How does a small protein grip a surface that is greasy in one place and crowded with positive charge in another? That was the problem posed by the high mobility group protein homolog NHP1, from Apicomplexa. Its helices offered aromatic and aliphatic side chains bordered by basic ones, while a long loop carried a string of lysines and arginines.

The target sequence was: MAGASDRTGVRRPRKAKKDPNAPKRALSSYMFFAKEKRVEIIAENPEIAKDVAAIGKMIGAAWNALSDEEKKPYERMSDEDRVRYEREKAEYAQRKV

The starting design, a minibinder of 91 residues, was: GVSEKDLRYVAFEFEVLFEEEGDKLSDEELIEEVLDILQQFLRSEFGVSRSEFRRFVGQFDRSDLLEAFMNDPEDAIFDFVDDFEDFLEAQ

Predicted complex (target, then binder):
Amino acid sequence: MAGASDRTGVRRPRKAKKDPNAPKRALSSYMFFAKEKRVEIIAENPEIAKDVAAIGKMIGAAWNALSDEEKKPYERMSDEDRVRYEREKAEYAQRKV
Amino acid sequence: GVSEKDLRYVAFEFEVLFEEEGDKLSDEELIEEVLDILQQFLRSEFGVSRSEFRRFVGQFDRSDLLEAFMNDPEDAIFDFVDDFEDFLEAQ
Repeated sequence: MAGASDRTGVRRPRKAKKDPNAPKRALSSYMFFAKEKRVEIIAENPEIAKDVAAIGKMIGAAWNALSDEEKKPYERMSDEDRVRYEREKAEYAQRKV
Repeated sequence: GVSEKDLRYVAFEFEVLFEEEGDKLSDEELIEEVLDILQQFLRSEFGVSRSEFRRFVGQFDRSDLLEAFMNDPEDAIFDFVDDFEDFLEAQ
């Protein structure tokens, strides 16, 4: 509810716990890239493996350096994951009969 | 300002933490790891001092904070940053 702020209405009383059986949200193309790139960055720079902020900035910079063509495989992954999510969401909604 | 990409990445790092350490660490140890990540992130994005960070997080029940991040780290990080921006405005 208050994913934005307490004043907009659903956020700062405790939130209902998420149903662990609800389907996981679809990942963006950036997140598919980030999961892959994180592994590479840590392998090449093991001394910063715990520096979440530094790794995140390196991933962002690497993403911004990609051409539109280089982003396409990740966009396809994201599109496929959206199809998976919509299927699972529909199946989950049927179980709430 | 803070990008959605950076927030989603931090949420992913919390998922990794809980997957790798959730069965191995006590709740107290887990919240300390969560606070370390949050402090790094707020320092990187806002230049927060250690004392500002401690004042801000001191407003939260530690158990509730851990529960929020374990339950839905993406929602939790978006809310946490929103609360921090409100905290800065109140200063």

Every structure and binding outcome here was predicted by computer from a modelled interface, and none was measured. Each mutant was made from, and compared with, the best design so far, which I'll call the parent.

We began in the binder's first helix with Lys5 to Asn, which was computed to be strongly favorable. Both side chains rested against target Tyr30, so the contacts alone did not explain the gain. Perhaps a compact, neutral amide suited this edge of a basic protein better than a long cation did. This mutant became the parent.

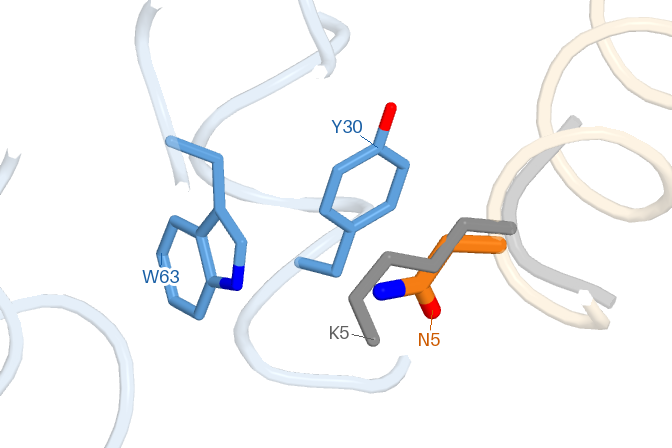
Lys5 to Asn, with the old side chain in gray, the new one in orange, and target Tyr30 and Trp63 in blue. The close-ups each come from a single predicted structure, whose polar contacts are dashed; some don't hold up in repeat predictions, and the text doesn't count them.

In the second helix, Gln40 to His was computed to be strongly unfavorable. The glutamine had hydrogen bonded to the backbone of target Lys50 and Val52, whereas histidine only grazed target Ala53. The binder shifted and lost distant contacts with target Val10 and Arg12. A rigid ring may have been hard to fit so close to the target's backbone, and Gln40 stayed.

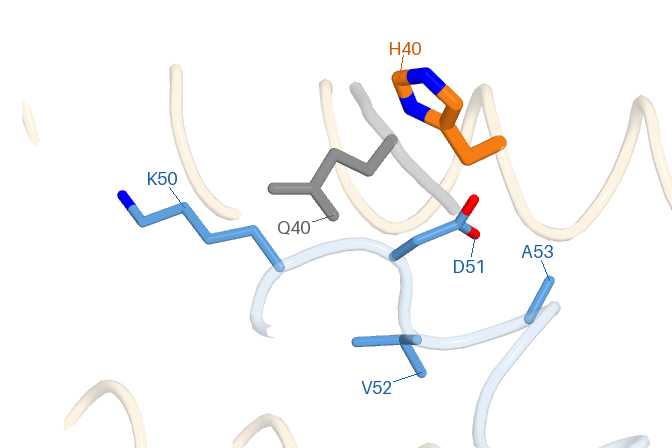
Gln40 to His, beside target Lys50, Asp51, Val52 and Ala53.

The next mutant paired Phe12 to Tyr with Ala68 to Asp, and it was computed to be favorable. Tyrosine lay against target Met31, Lys35 and Arg38, just as phenylalanine had. In the fourth helix, where the alanine had had no lasting partner, aspartate formed a salt bridge with target Arg14. Binder Asp64 also settled against that arginine and binder Asp79 paired with target Arg12, while a contact with target Val10 disappeared. An extra acid facing the basic loop made chemical sense, but neither swap could claim the credit alone. Both went into the new parent.

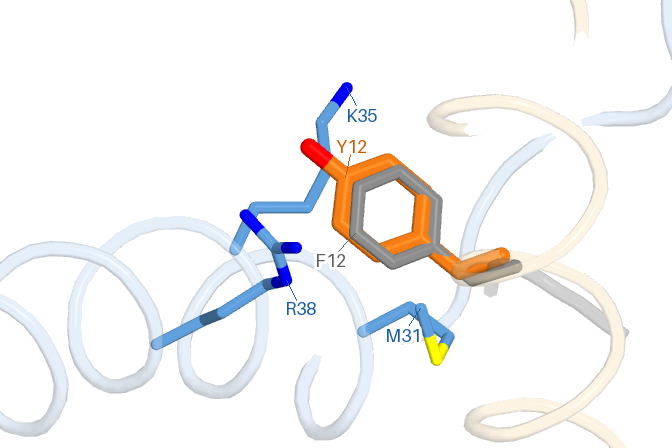
Phe12 to Tyr, with target Met31, Lys35 and Arg38.

Asp72 to Arg, together with Asp83 to Val, was computed to be unfavorable. From a binder loop, Asp72 had formed salt bridges with target Lys18 and Arg25; arginine instead leaned on target Lys15. In the fifth helix, valine gave up the aspartate's bridge to target Arg12 and its contact with target Ala4. The binder moved, loosening its hold on target Arg14 and Lys17. Poorer charge matching was a likely cause, and neither swap was kept.

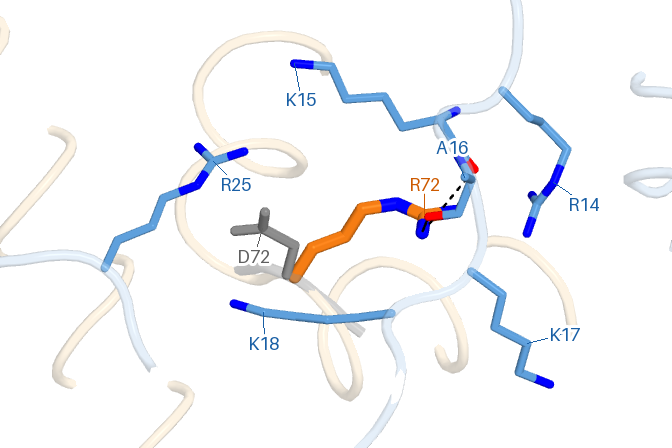
Asp72 to Arg, near target Arg14 through Lys18 and Arg25.

For Gln59 to Arg, in the third helix, the computed effect was neutral. Glutamine had only brushed target Asp6, and arginine found no stable partner. New contacts between other binder residues and target Ala2 brought no evident benefit, so the parent stood.

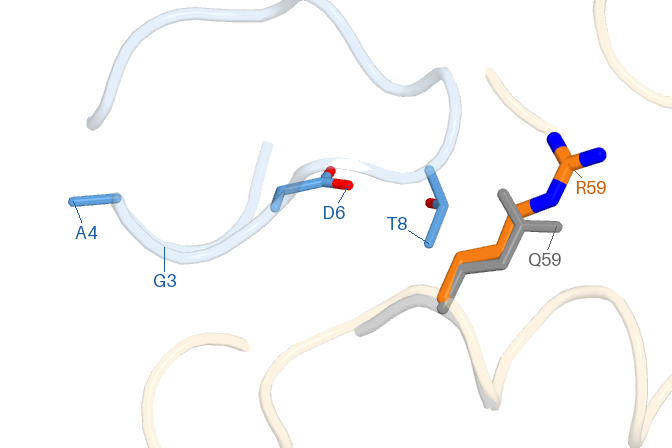
Gln59 to Arg, with target Gly3, Ala4, Asp6 and Thr8.

Back in the first helix, Tyr9 to Phe was computed to make little difference. Removing the hydroxyl removed a hydrogen bond to target Arg38, but the ring still nestled among target Arg38, Ile55, Gly56 and Ile59. That hydrogen bond therefore seemed dispensable, although the parent retained its tyrosine.

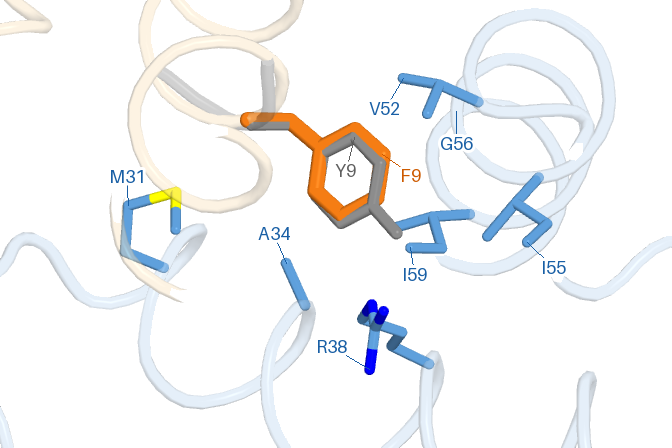
Tyr9 to Phe, among target Arg38, Ile55, Gly56 and Ile59.

Combining Arg8 to Met with Asp64 to Lys gave a computed result level with the parent's. Methionine took over the arginine's contact with target Met31. Lysine still lay along target Arg14, but put a like charge where a salt bridge had been. The binder's nearby Glu67 and Asp68 may have cushioned the reversal, or the swaps may have offset each other. Neither was carried forward.

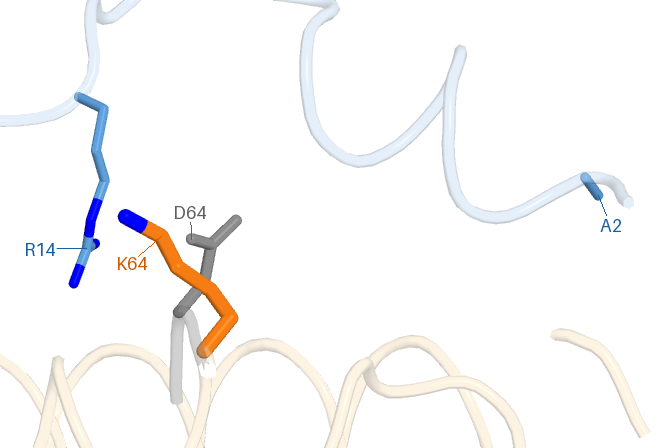
Asp64 to Lys, beside target Ala2 and Arg14.

Tyr9 to Ile was computed to be highly unfavorable and was dropped. Isoleucine still reached target Gly56 and Ile59 and picked up target Tyr30 and Met31, but it let go of target Arg38 and Ile55. Since phenylalanine had been tolerated, the missing hydroxyl was an unlikely culprit. More probably, a short, branched side chain could not fill the space as a flat ring did.

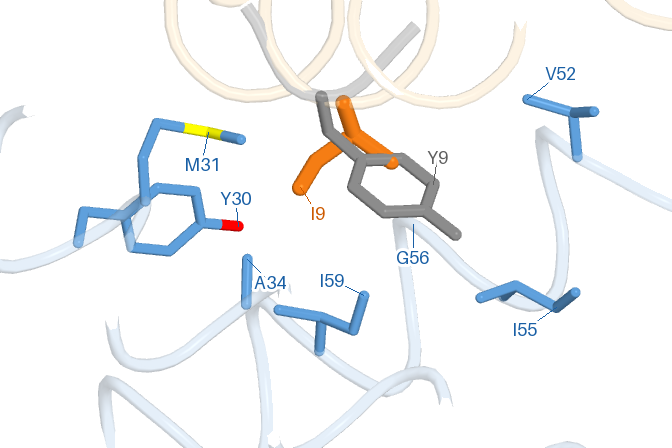
Tyr9 to Ile, among target Tyr30, Met31, Ile55, Gly56 and Ile59.

Then came Asn5 to Met with Tyr12 to Phe, a pair computed to be strongly unfavorable. Methionine kept the contact with target Tyr30 and extended to target Trp63, while phenylalanine touched the same target residues as tyrosine. So the mutant gained a hydrophobic contact and still fared worse. Both positions had lost a polar group, and either loss might have mattered, but the contacts did not settle it. The parent was unchanged.

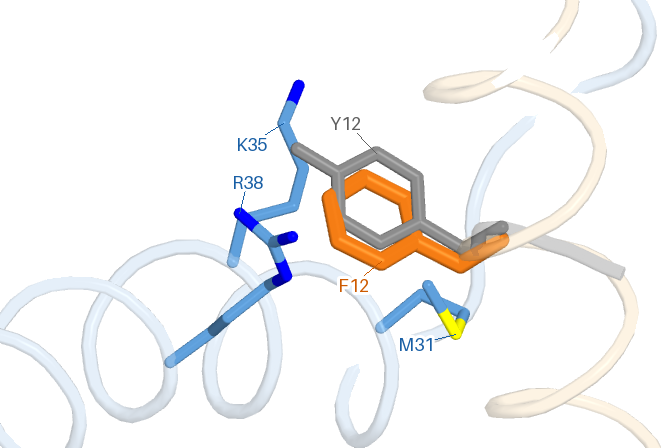
Tyr12 to Phe, with target Met31, Lys35 and Arg38.

Near the binder's C terminus, Phe87 to Trp was computed to be neutral. Neither ring made lasting contact with the target, so the larger one presumably had nothing to offer, and it was not adopted.

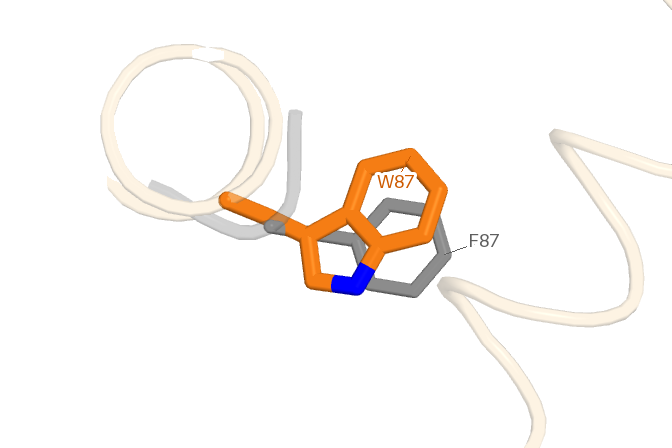
Phe87 to Trp, with no target residue near enough to be drawn.

A mutant carrying Glu13 to Ile and Asp68 to Leu was computed to be unfavorable by a wide margin. Isoleucine still touched target Arg38 and Val52 but could not replace the glutamate's salt bridge to that arginine. Leucine lost the bridge to target Arg14 and merely skimmed target Lys15. The binder shifted, and its Tyr9 hydrogen bond and its Tyr12 and Val16 packing all came away from target Arg38. The lost charge pairs were plausible causes, though their shares could not be separated. Both acids stayed.

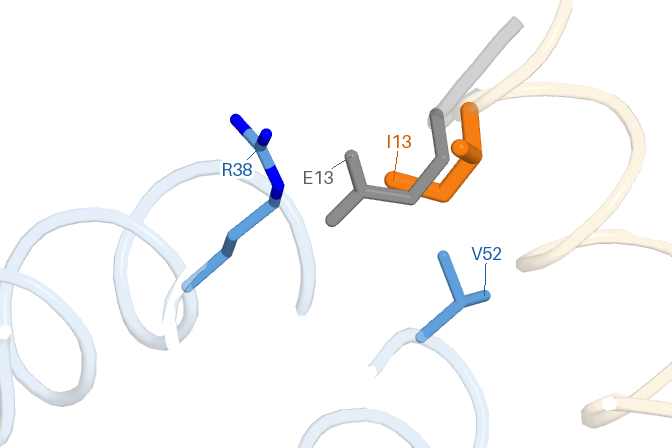
Glu13 to Ile, beside target Arg38 and Val52.

Phe60 to Met left the computed binding essentially unchanged. This binder loop position lay near the target's N terminus, but neither side chain engaged it consistently, and the parent was retained.

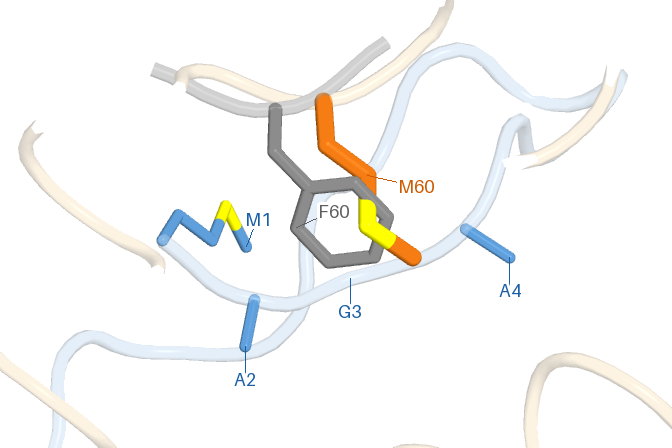
Phe60 to Met, near target Met1 through Ala4.

Next door, Gln59 to Leu was computed to be neutral. Leucine traded a glancing contact with target Asp6 for packing against target Val10, while binder Glu67 lost its salt bridge to target Lys17. Those changes either cancelled or mattered little, and the swap was set aside.

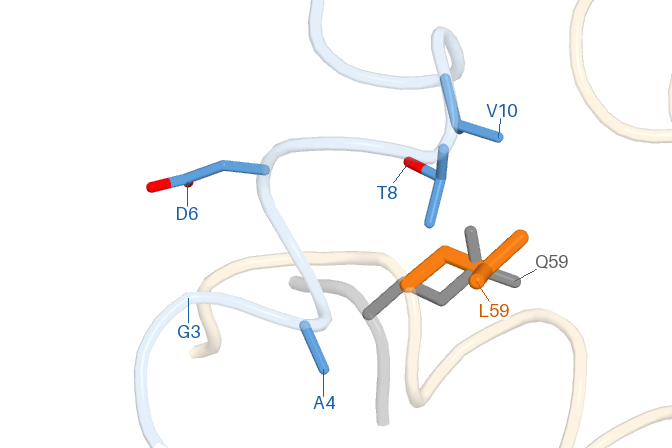
Gln59 to Leu, with target Asp6, Thr8 and Val10.

Asp72 to Asn was computed to be unfavorable. The amide had nearly the shape of the acid but no charge, and the bridges to target Lys18 and Arg25 gave way to a faint touch on that lysine. As the binder moved, its Asn71 lost a hydrogen bond to the backbone of target Lys18, and its Asp64 stopped packing against target Arg14. This single swap suggested that the negative charge itself mattered, in keeping with the earlier arginine mutant. Asp72 remained.

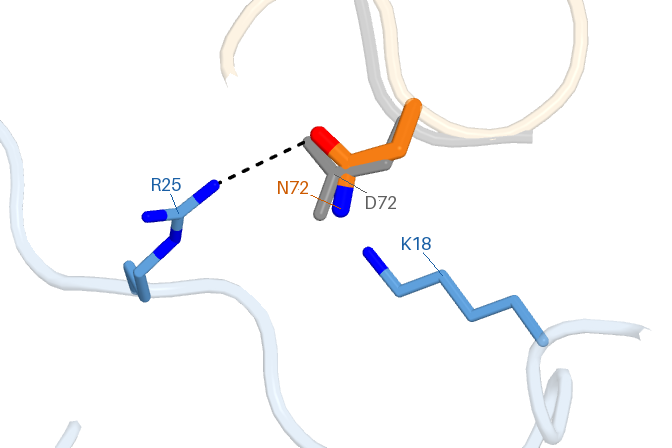
Asp72 to Asn, beside target Lys18 and Arg25.

When Asn5 to Leu was joined by Asp75 to Glu, the result was computed to be strongly unfavorable. Leucine still met target Tyr30, and glutamate preserved the packing and salt bridge with target Lys15. Elsewhere, binder Arg8 left target Met31, and binder Glu67 parted from target Lys17. A greasy residue at binder position 5 had again accompanied a large setback, but again with another swap, so the longer acid could not be cleared of blame. Both were discarded.

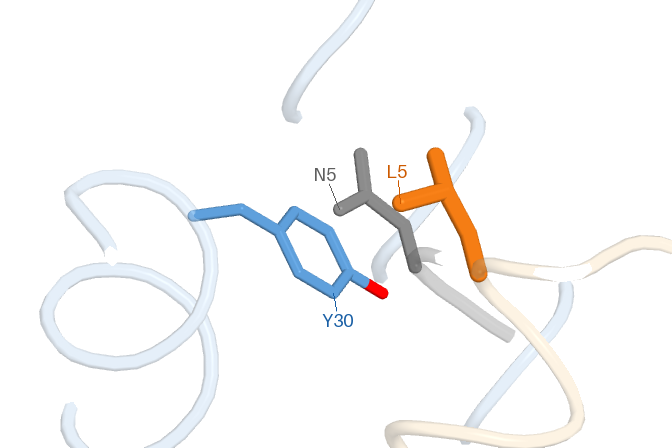
Asn5 to Leu, next to target Tyr30.

On its own, Asn5 to His was computed to be about as good as the parent. Histidine sat against target Tyr30 as asparagine had, and binder Asp79 lost its hold on target Arg12 at no apparent net cost. This fitted a preference for a polar, largely uncharged side chain at position 5. The parent kept asparagine.

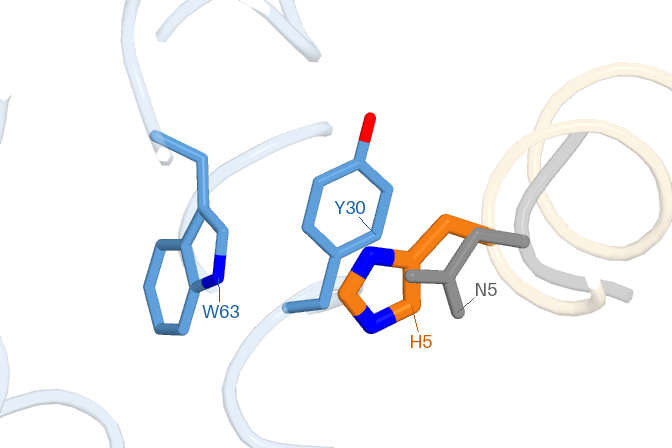
Asn5 to His, with target Tyr30 and Trp63.

The computed effect of Glu13 to Tyr was strongly unfavorable. Tyrosine held on to target Val52, which binder Tyr9 now touched as well, but lost both the packing and the salt bridge with target Arg38. The bridge from binder Glu67 to target Lys17 also went, though that had happened in a neutral mutant too. The likelier cause was the missing carboxylate beside target Arg38, a loss shared with the Ile13 mutant. Glu13 was retained.

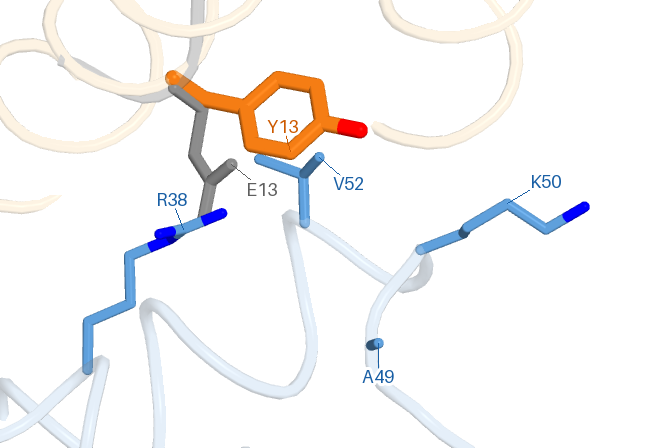
Glu13 to Tyr, among target Arg38, Ala49, Lys50 and Val52.

Gln40 to Ser and Gln59 to Arg were together computed to be neutral. Serine gave up the glutamine's backbone hydrogen bonds and only brushed target Asp51 and Ala53, while arginine grazed target Asp6 and Thr8. Because the arginine swap had been neutral alone, those hydrogen bonds appeared expendable, and histidine's trouble at position 40 looked more like a matter of shape. Neither swap was taken up.

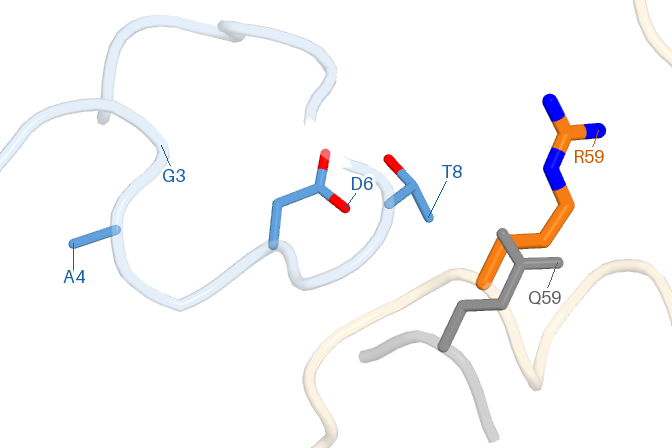
Gln59 to Arg, near target Gly3, Ala4, Asp6 and Thr8.

With Phe60 to Asn, computed binding hardly moved. The amide, like the ring before it, had no persistent target partner, so this loop position seemed indifferent to polarity. The parent stood.

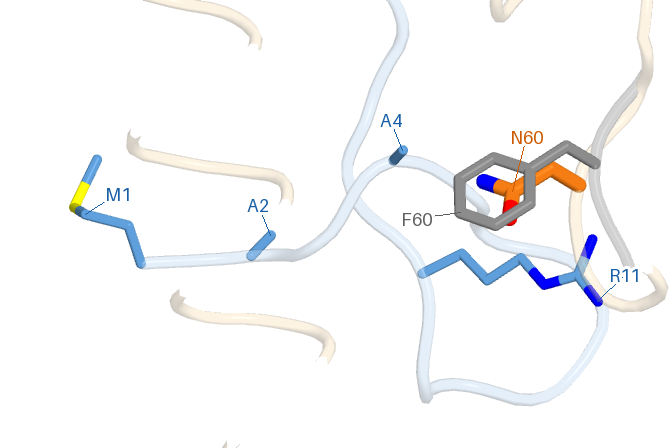
Phe60 to Asn, near target Met1, Ala2, Ala4 and Arg11.

The best design overall thus carried Lys5 to Asn, Phe12 to Tyr and Ala68 to Asp. Its binding was computed to be far more favorable than that of the starting design, and its interface was predicted with confidence.

Its sequence was: GVSENDLRYVAYEFEVLFEEEGDKLSDEELIEEVLDILQQFLRSEFGVSRSEFRRFVGQFDRSDLLEDFMNDPEDAIFDFVDDFEDFLEAQ

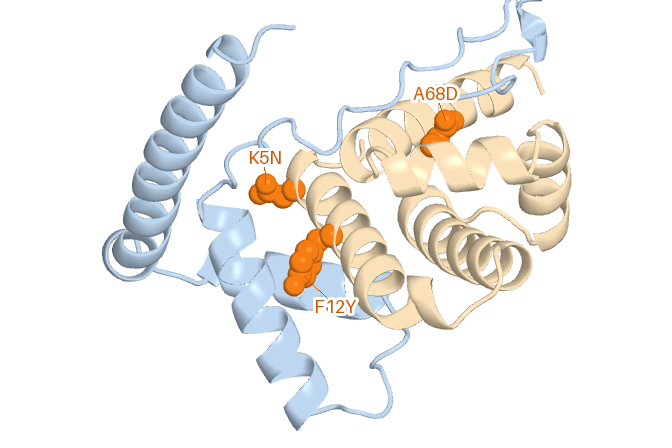
The whole final complex, with the target in pale blue, the binder in pale orange, and the side chains that differ from the start as orange spheres.

So what did this target want from a binder? Along the binder's first helix, the predictions favored an aromatic ring at position 9, either Tyr or Phe, against target Arg38, Ile55, Gly56 and Ile59, and a glutamate at position 13 to pair with target Arg38. At position 5, beside target Tyr30, they favored polar Asn or His over Lys, and probably over Met or Leu. Facing the target's basic loop, they favored acids, most clearly binder Asp72 between target Lys18 and Arg25. Binder Tyr12 and Asp68 were favored as a pair.

Binder positions 59, 60 and 87 offered no predicted gain from the swaps tried, and not every hydrogen bond or salt bridge was needed. What the predictions argued against was replacing the ring at position 9 with a branched aliphatic side chain, putting histidine at position 40, or taking the negative charge from position 13 or 72.